Side-chain substitutions in a minibinder against a Bacteroides protein

The target was an SH3 beta-barrel fold-containing protein from Bacteroides, possibly a single domain of it: MKKNFRHDVMSLAHRIFSLAQMSWSIALKKAWLIVKLITKMHKGVASFQYQKTDGSIRSAQGTLLKSITDLLVNGNGKSNDKTVAYFDIEKQAFRCFKIENILTIA

The starting design was a three-helix minibinder of 65 residues: SEEMRELLERAKKYLEENPDEREDLREALKEVIKEIEEEGDEDDEMSKEFLEFAKEMLKVVEAML

Computed backbone of the complex, before any changes:
């Protein structure tokens, strides 16, 4: 039986280190931020910032609590290999962002 | 893990092609390891696996310096 949200650390690292525009020192720090964020979101609500595709910055509060993700297994939050999905508290909906666009975690 | 070994091999090839990034990567690895050991949840599997990866990568980088 497979898990609904799989955040394999090595698969995540492979994807981030495959980003050709980024030095590995920068990629390493972003990979750690993503791991830290996912870990926090599985335990509760995390506050973080990322850059949206239009260039603006989103300050988000998000969660991946199992009680929430178990209720929303309907295909709407289909993760792709290059993004992090999260339930956005303000928007009351799942959103995602590209892994390389992570900026900070509060 | 096998994926970790593949990633470490990729790192070795990358650093052979980009020797001027070795010191930067070394410093980034030391900083990340310190953060995980100081702020990381010791019971968290993702953090533990990333720490192991970071320590192994640090060994690779230091062998090249």
């Amino acid at each position: 039986m497979k898990k609904n949200f799989r955040h394999d650390v090595m698969s995540l690292a492979h994807r981030i280190f495959s980003l050709a525009q980024m030095s590995w020192s920068i990629a390493l720090k972003k990979a750690w931020l993503i791991v830290k964020l996912i870990t926090k979101m599985h335990k509760g609500v995390a506050s973080f910032q990322y850059q949206k595709t239009d260039g603006s910055i989103r300050s988000a509060q998000g969660t991946l609590l199992k009680s929430i993700t178990d209720l929303l297994v309907n295909g709407n939050g289909k993760s792709n290999d290059k993004t992090v999905a999260y339930f956005d508290i303000e928007k009351q909906a799942f959103r995602c962002f590209k892994i390389e666009n992570i900026l900070t975690i509060a | 893990s096998e994926e970790m070994r593949e990633l470490l091999e990729r790192a070795k090839k990358y650093l052979e092609e980009n020797p001027d990034e070795r010191e930067d990567l070394r410093e980034a690895l030391k900083e990340v390891i310190k953060e995980i050991e100081e702020e990381g949840d010791e019971d968290d599997e993702m953090s533990k696996e990333f720490l192991e990866f970071a320590k192994e990568m640090l060994k690779v980088v230091e062998a090249m310096l």

The site was mostly helical. The target offered nonpolar side chains, including V9, M10, F17, W24, L28, W32 and V35, alongside polar ones such as H14, T39 and K43. All structures and binding outcomes here were computed, not measured. Each mutant was compared with its parent, the best design up to that point.

The first mutant changed the binder's M to Y at position 46 and E to M at position 49. In silico, affinity was about unchanged, and the parent stayed. Both sat in helix 3, where tyrosine kept target V9 and I38 but traded H7 and V35 for F5. Methionine removed a negative charge near target D8, with no net gain for the pair.

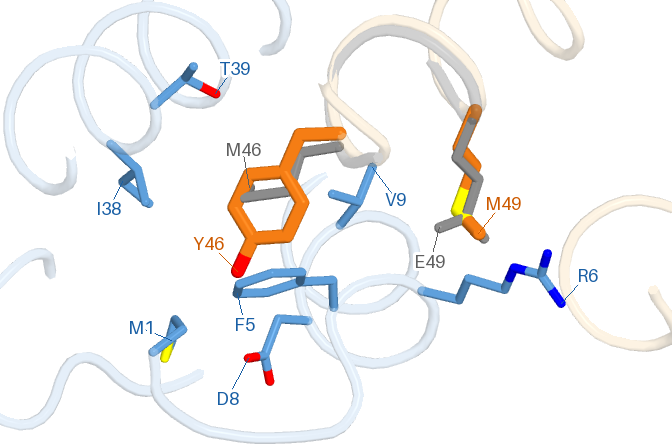
M to Y at position 46 and E to M at position 49, with old side chains gray, new ones orange, and target residues including F5, D8, V9 and I38 blue. Only one of the repeated predictions is pictured each time, with dashes for its possible hydrogen bonds; the text goes by what most predictions agree on, which may be fewer bonds.

Engineered into helix 1, R to P at position 10 and A to V at position 11 loosened predicted binding. Valine still met target W24, but proline lost arginine's hydrogen bonds to target H14 and S18, and the binder shifted. Proline may also have distorted the helix.

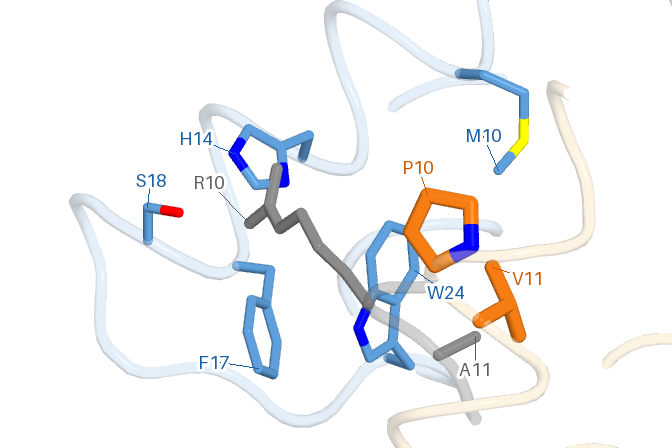
R to P at position 10 and A to V at position 11, with target H14, S18 and W24.

By the model's reckoning, I to F at position 36 with F to Y at position 50 made a far weaker binder. No reliable complex emerged. Both original residues touched target W32, and binder F50 also lay among target V9, L28, A31 and V35. Extra bulk or a buried hydroxyl may have been hard to accommodate there.

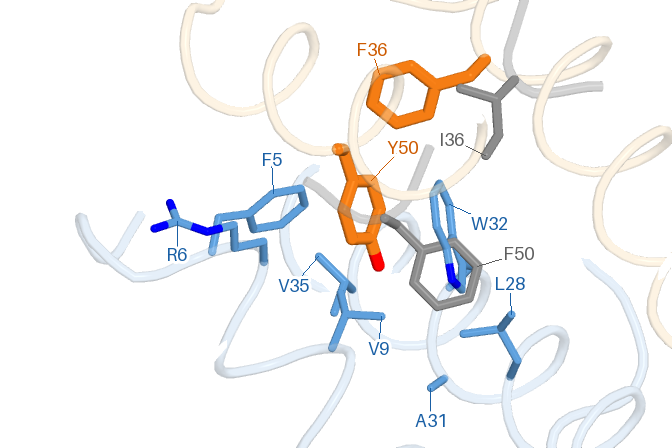
F to Y at position 50 and I to F at position 36, with target V9, L28, W32 and V35.

The mutant with M to S at position 46 and F to T at position 53 was predicted to bind far less favorably. Serine gave up target V9, V35 and I38, threonine lost target F17, and the binder moved. Small polar side chains probably covered this greasy surface poorly.

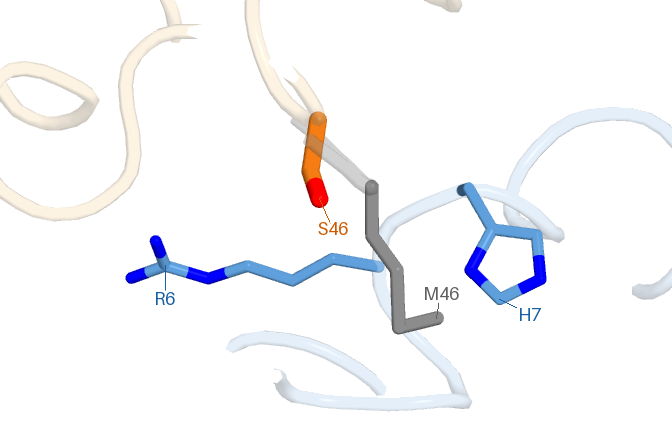
M to S at position 46, with target R6 and H7 and the parent superimposed on the new pose.

L to F at position 7 with D to F at position 41 was predicted to raise affinity, and this mutant became the parent. In helix 1, the new ring kept target A13, H14 and F17 and added M10 and W24. In the binder's loop, F41 exchanged a salt bridge to target K43 for contact with W32 and K36. Either ring could have helped by burying more nonpolar surface. Binder E21 also gained a hydrogen bond to the backbone of target W24.

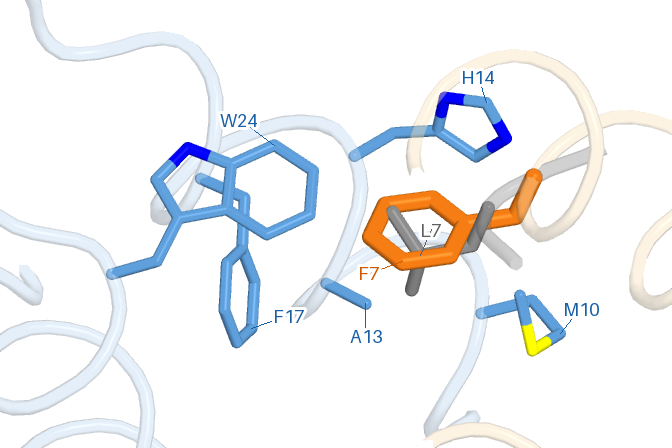
L to F at position 7, with target M10, A13, H14, F17 and W24.

Introduced into this parent, E to K at position 3, Y to F at position 14 and E to M at position 49 loosened modelled binding. They still touched target M10, W24 and V9, respectively. Binder F53 lost target V9, but the contacts offered little other explanation.

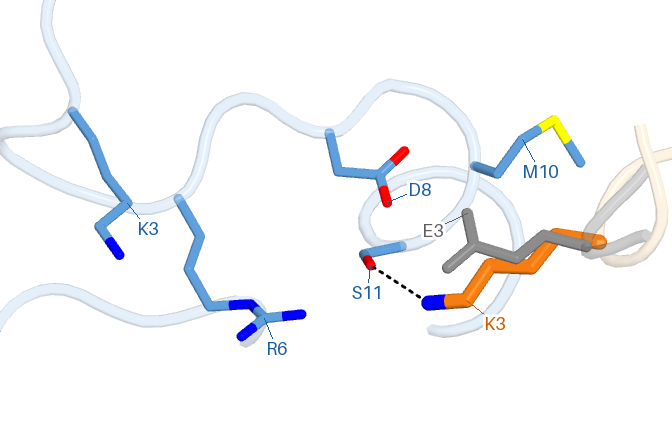
E to K at position 3, with target R6, D8 and M10.

The model rated F to A at position 7 with E to I at position 21 a weaker binder than the parent. Alanine made no lasting contact, and the binder docked differently. Isoleucine, in helix 2, touched target H14 and W24 but could not accept the latter's backbone hydrogen bond. Both losses plausibly mattered.

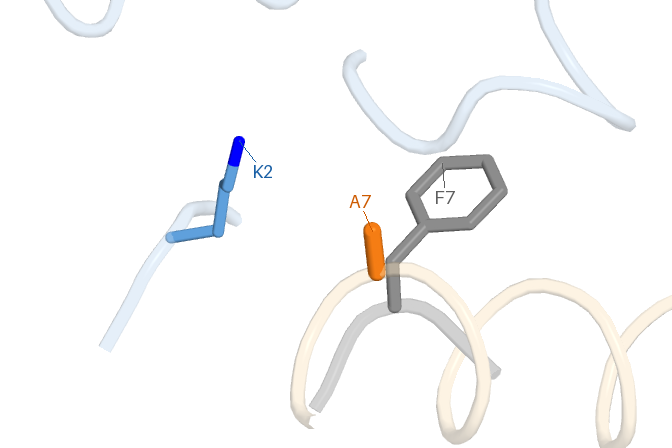
F to A at position 7, with target K2 and the parent superimposed on the new pose.

The mutant with A to I at position 28 and F to I at position 41 was computed to bind far less favorably. Position 28, in helix 2, retained target S25 and K29, whereas the loop residue let go of target W32 and K36. Binder F7 and L25 also lost contacts, suggesting that the disturbance had spread.

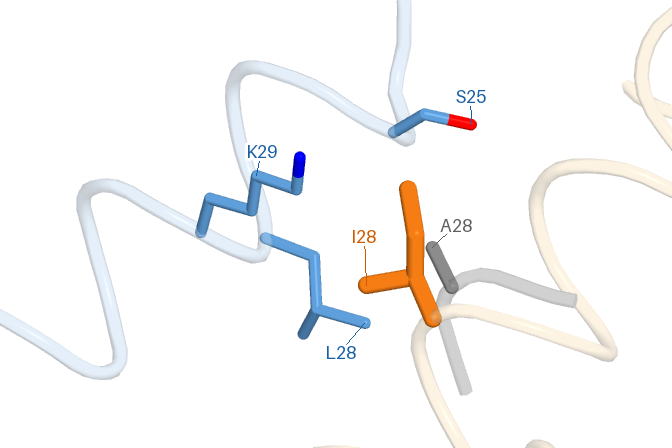
A to I at position 28, with target S25, L28 and K29.

In silico, F to Y at position 7, F to W at position 41 and M to W at position 46 together lowered affinity. Both tryptophans reached more of the target, yet tyrosine kept only target H14, perhaps because its hydroxyl suited the largely nonpolar patch poorly. Wider contact elsewhere evidently did not compensate.

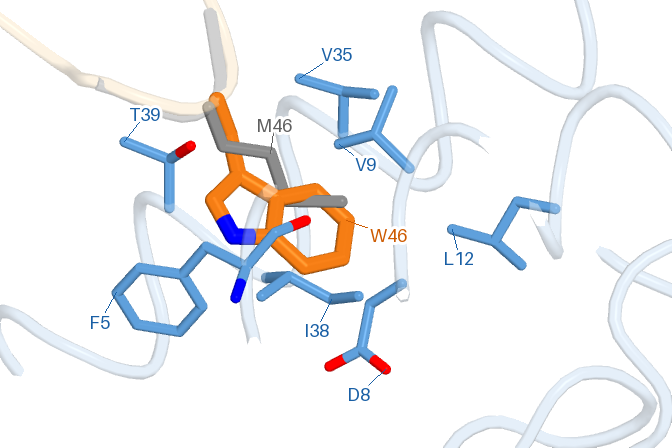
M to W at position 46, with target F5, V9, L12, V35 and I38.

Built into the parent, F to L at position 7, L to P at position 25 and E to K at position 35 greatly loosened predicted binding. The binder could not be placed with confidence. Leucine had served at position 7 originally, so suspicion fell more on helix 2. There, proline replaced a residue touching target W24 and L28, and lysine reversed a charge paired with target K36.

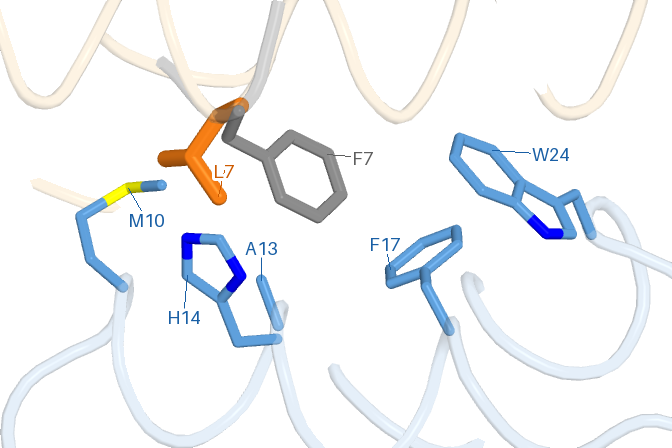
F to L at position 7, overlaid on the parent's pose, with target M10, H14, F17 and W24.

By the model's reckoning, E to A at position 49 with F to I at position 53 gave about as good a binder as the parent, which was retained. Alanine still touched target V9. Isoleucine kept target V9 and M10 while losing A13 and F17, so a ring appeared dispensable there.

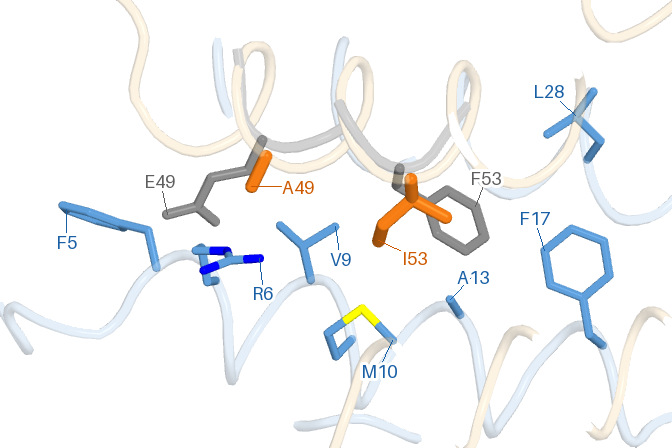
F to I at position 53 and E to A at position 49, with target V9, M10, A13 and F17.

The mutant with D to E at position 44 and M to F at position 46 was predicted to bind more favorably, and it became the parent. The longer loop acid stayed against target T39 and reached K43 for a salt bridge, while binder S47 took over hydrogen bonding to T39. Phenylalanine retained target H7, V35 and I38 and added D8 and V9. Charge pairing, fuller packing or both could explain the gain.

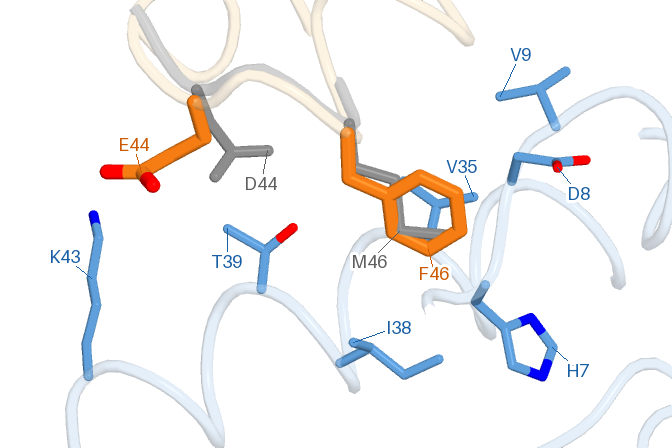
M to F at position 46 and D to E at position 44, with target V9, V35, I38, T39 and K43.

L to I at position 29 with F to M at position 50 greatly lowered computed affinity. No dependable pose was found. Both original residues had touched target L28, and flexible methionine may have replaced the ring poorly between target V9, W32 and V35.

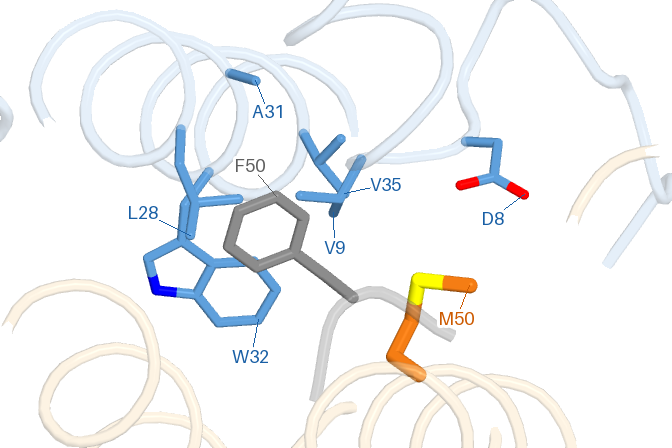
F to M at position 50, with target V9, L28, A31, W32 and V35.

Introduced into the parent, E to A at position 3 and E to L at position 44 sharply loosened predicted binding. Alanine maintained contact with target M10. Leucine still rested against target T39 but could not pair with K43, hinting that this polar edge favored an acid.

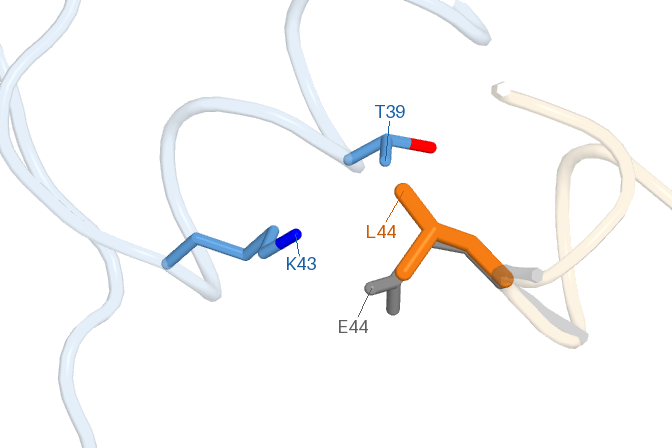
E to L at position 44, with target T39 and K43.

The model judged E to L at position 31 with E to T at position 44 a far weaker binder. Position 31, in helix 2, had only grazed target K29. Threonine lost the salt bridge to target K43 and scarcely reached T39, while binder S47 lost target W32 and T39. Removing the loop acid seemed the likelier cause.

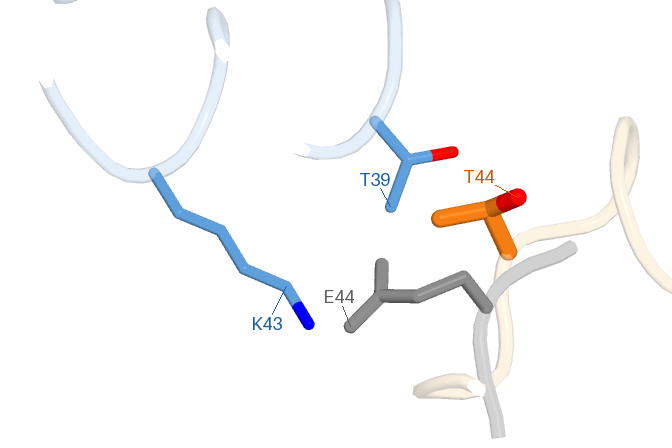
E to T at position 44, with target T39 and K43.

The mutant with M to L at position 4 and L to A at position 29 was expected to bind about as favorably as the parent and was not carried forward. Leucine preserved helix 1's contact with target M10. Alanine only brushed target L28, a loss perhaps offset by a new salt bridge from binder E31 to target K29.

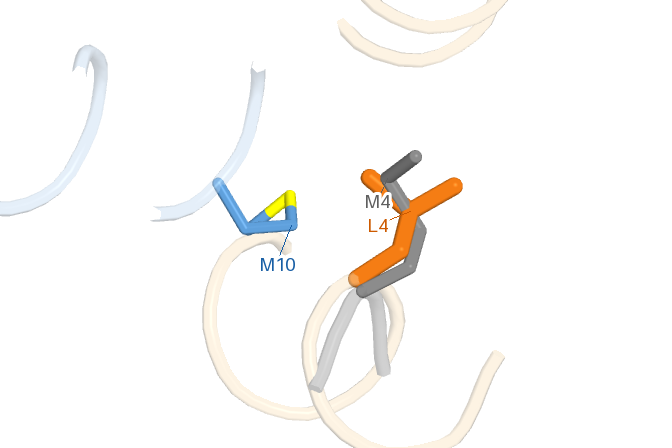
M to L at position 4, with target M10.

In silico, V to F at position 32 with F to L at position 46 lowered affinity greatly. No trustworthy arrangement was obtained. Phenylalanine may have crowded target W32 where valine had fitted, and leucine may have covered less of the surface around target V9, V35 and I38.

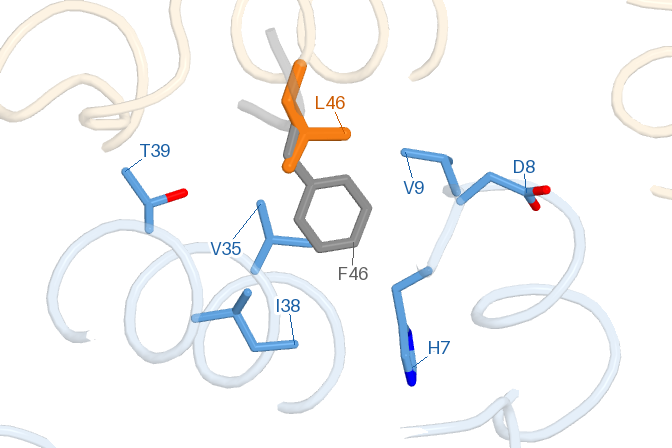
F to L at position 46, overlaid on the parent's pose, with target V9, V35 and I38.

Engineered into the parent, R to K at position 10, E to D at position 44 and E to S at position 49 tightened predicted binding, and all were kept. Lysine gave up a hydrogen bond to target H14, and aspartate traded the salt bridge with target K43 for a hydrogen bond to T39. Serine met target F5 and R6 instead of V9, while binder E3 and E45 gained target H7 and F5, respectively. A closer fit at that end of the site may have helped, though no substitution was tested alone.

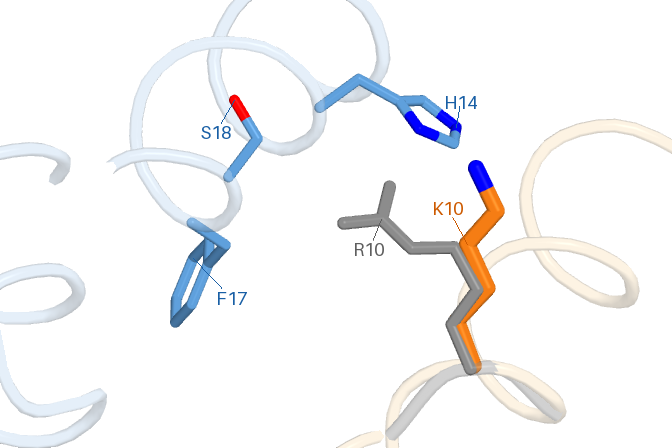
R to K at position 10, with target H14, F17 and S18.

This last mutant was the best overall, with a confidently modelled interface and far better predicted binding than the start. It differed from the start in carrying F7, K10, F41, F46 and S49: SEEMREFLEKAKKYLEENPDEREDLREALKEVIKEIEEEGFEDDEFSKSFLEFAKEMLKVVEAML

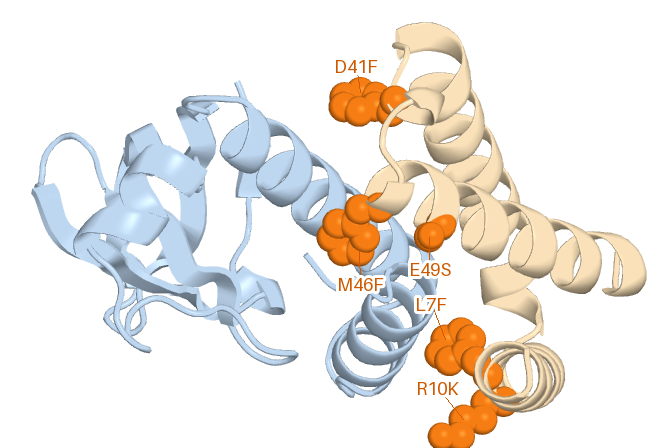
The final complex, with the target pale blue, the binder pale orange and side chains that differ from the start as orange spheres.

Because substitutions always came in groups, the preferences at single positions remained inferences. The predictions favored phenylalanine at binder position 7 against target M10, F17 and W24, at 41 against target W32 and K36, at 46 against target V9, V35 and I38, and at 50 against target L28 and W32. They also favored an acid, D or E, at binder position 44 beside target T39 and K43, and the best designs retained the polar contacts of binder E21 and E35. Binder positions 4 and 53 accepted other sizeable nonpolar residues, and 49 accepted small ones. The predictions disfavored designs with proline in the helices, tyrosine at 7 or 50, small polar residues at 46 and 53, added bulk at 28, 32 or 36, or no acid at 44.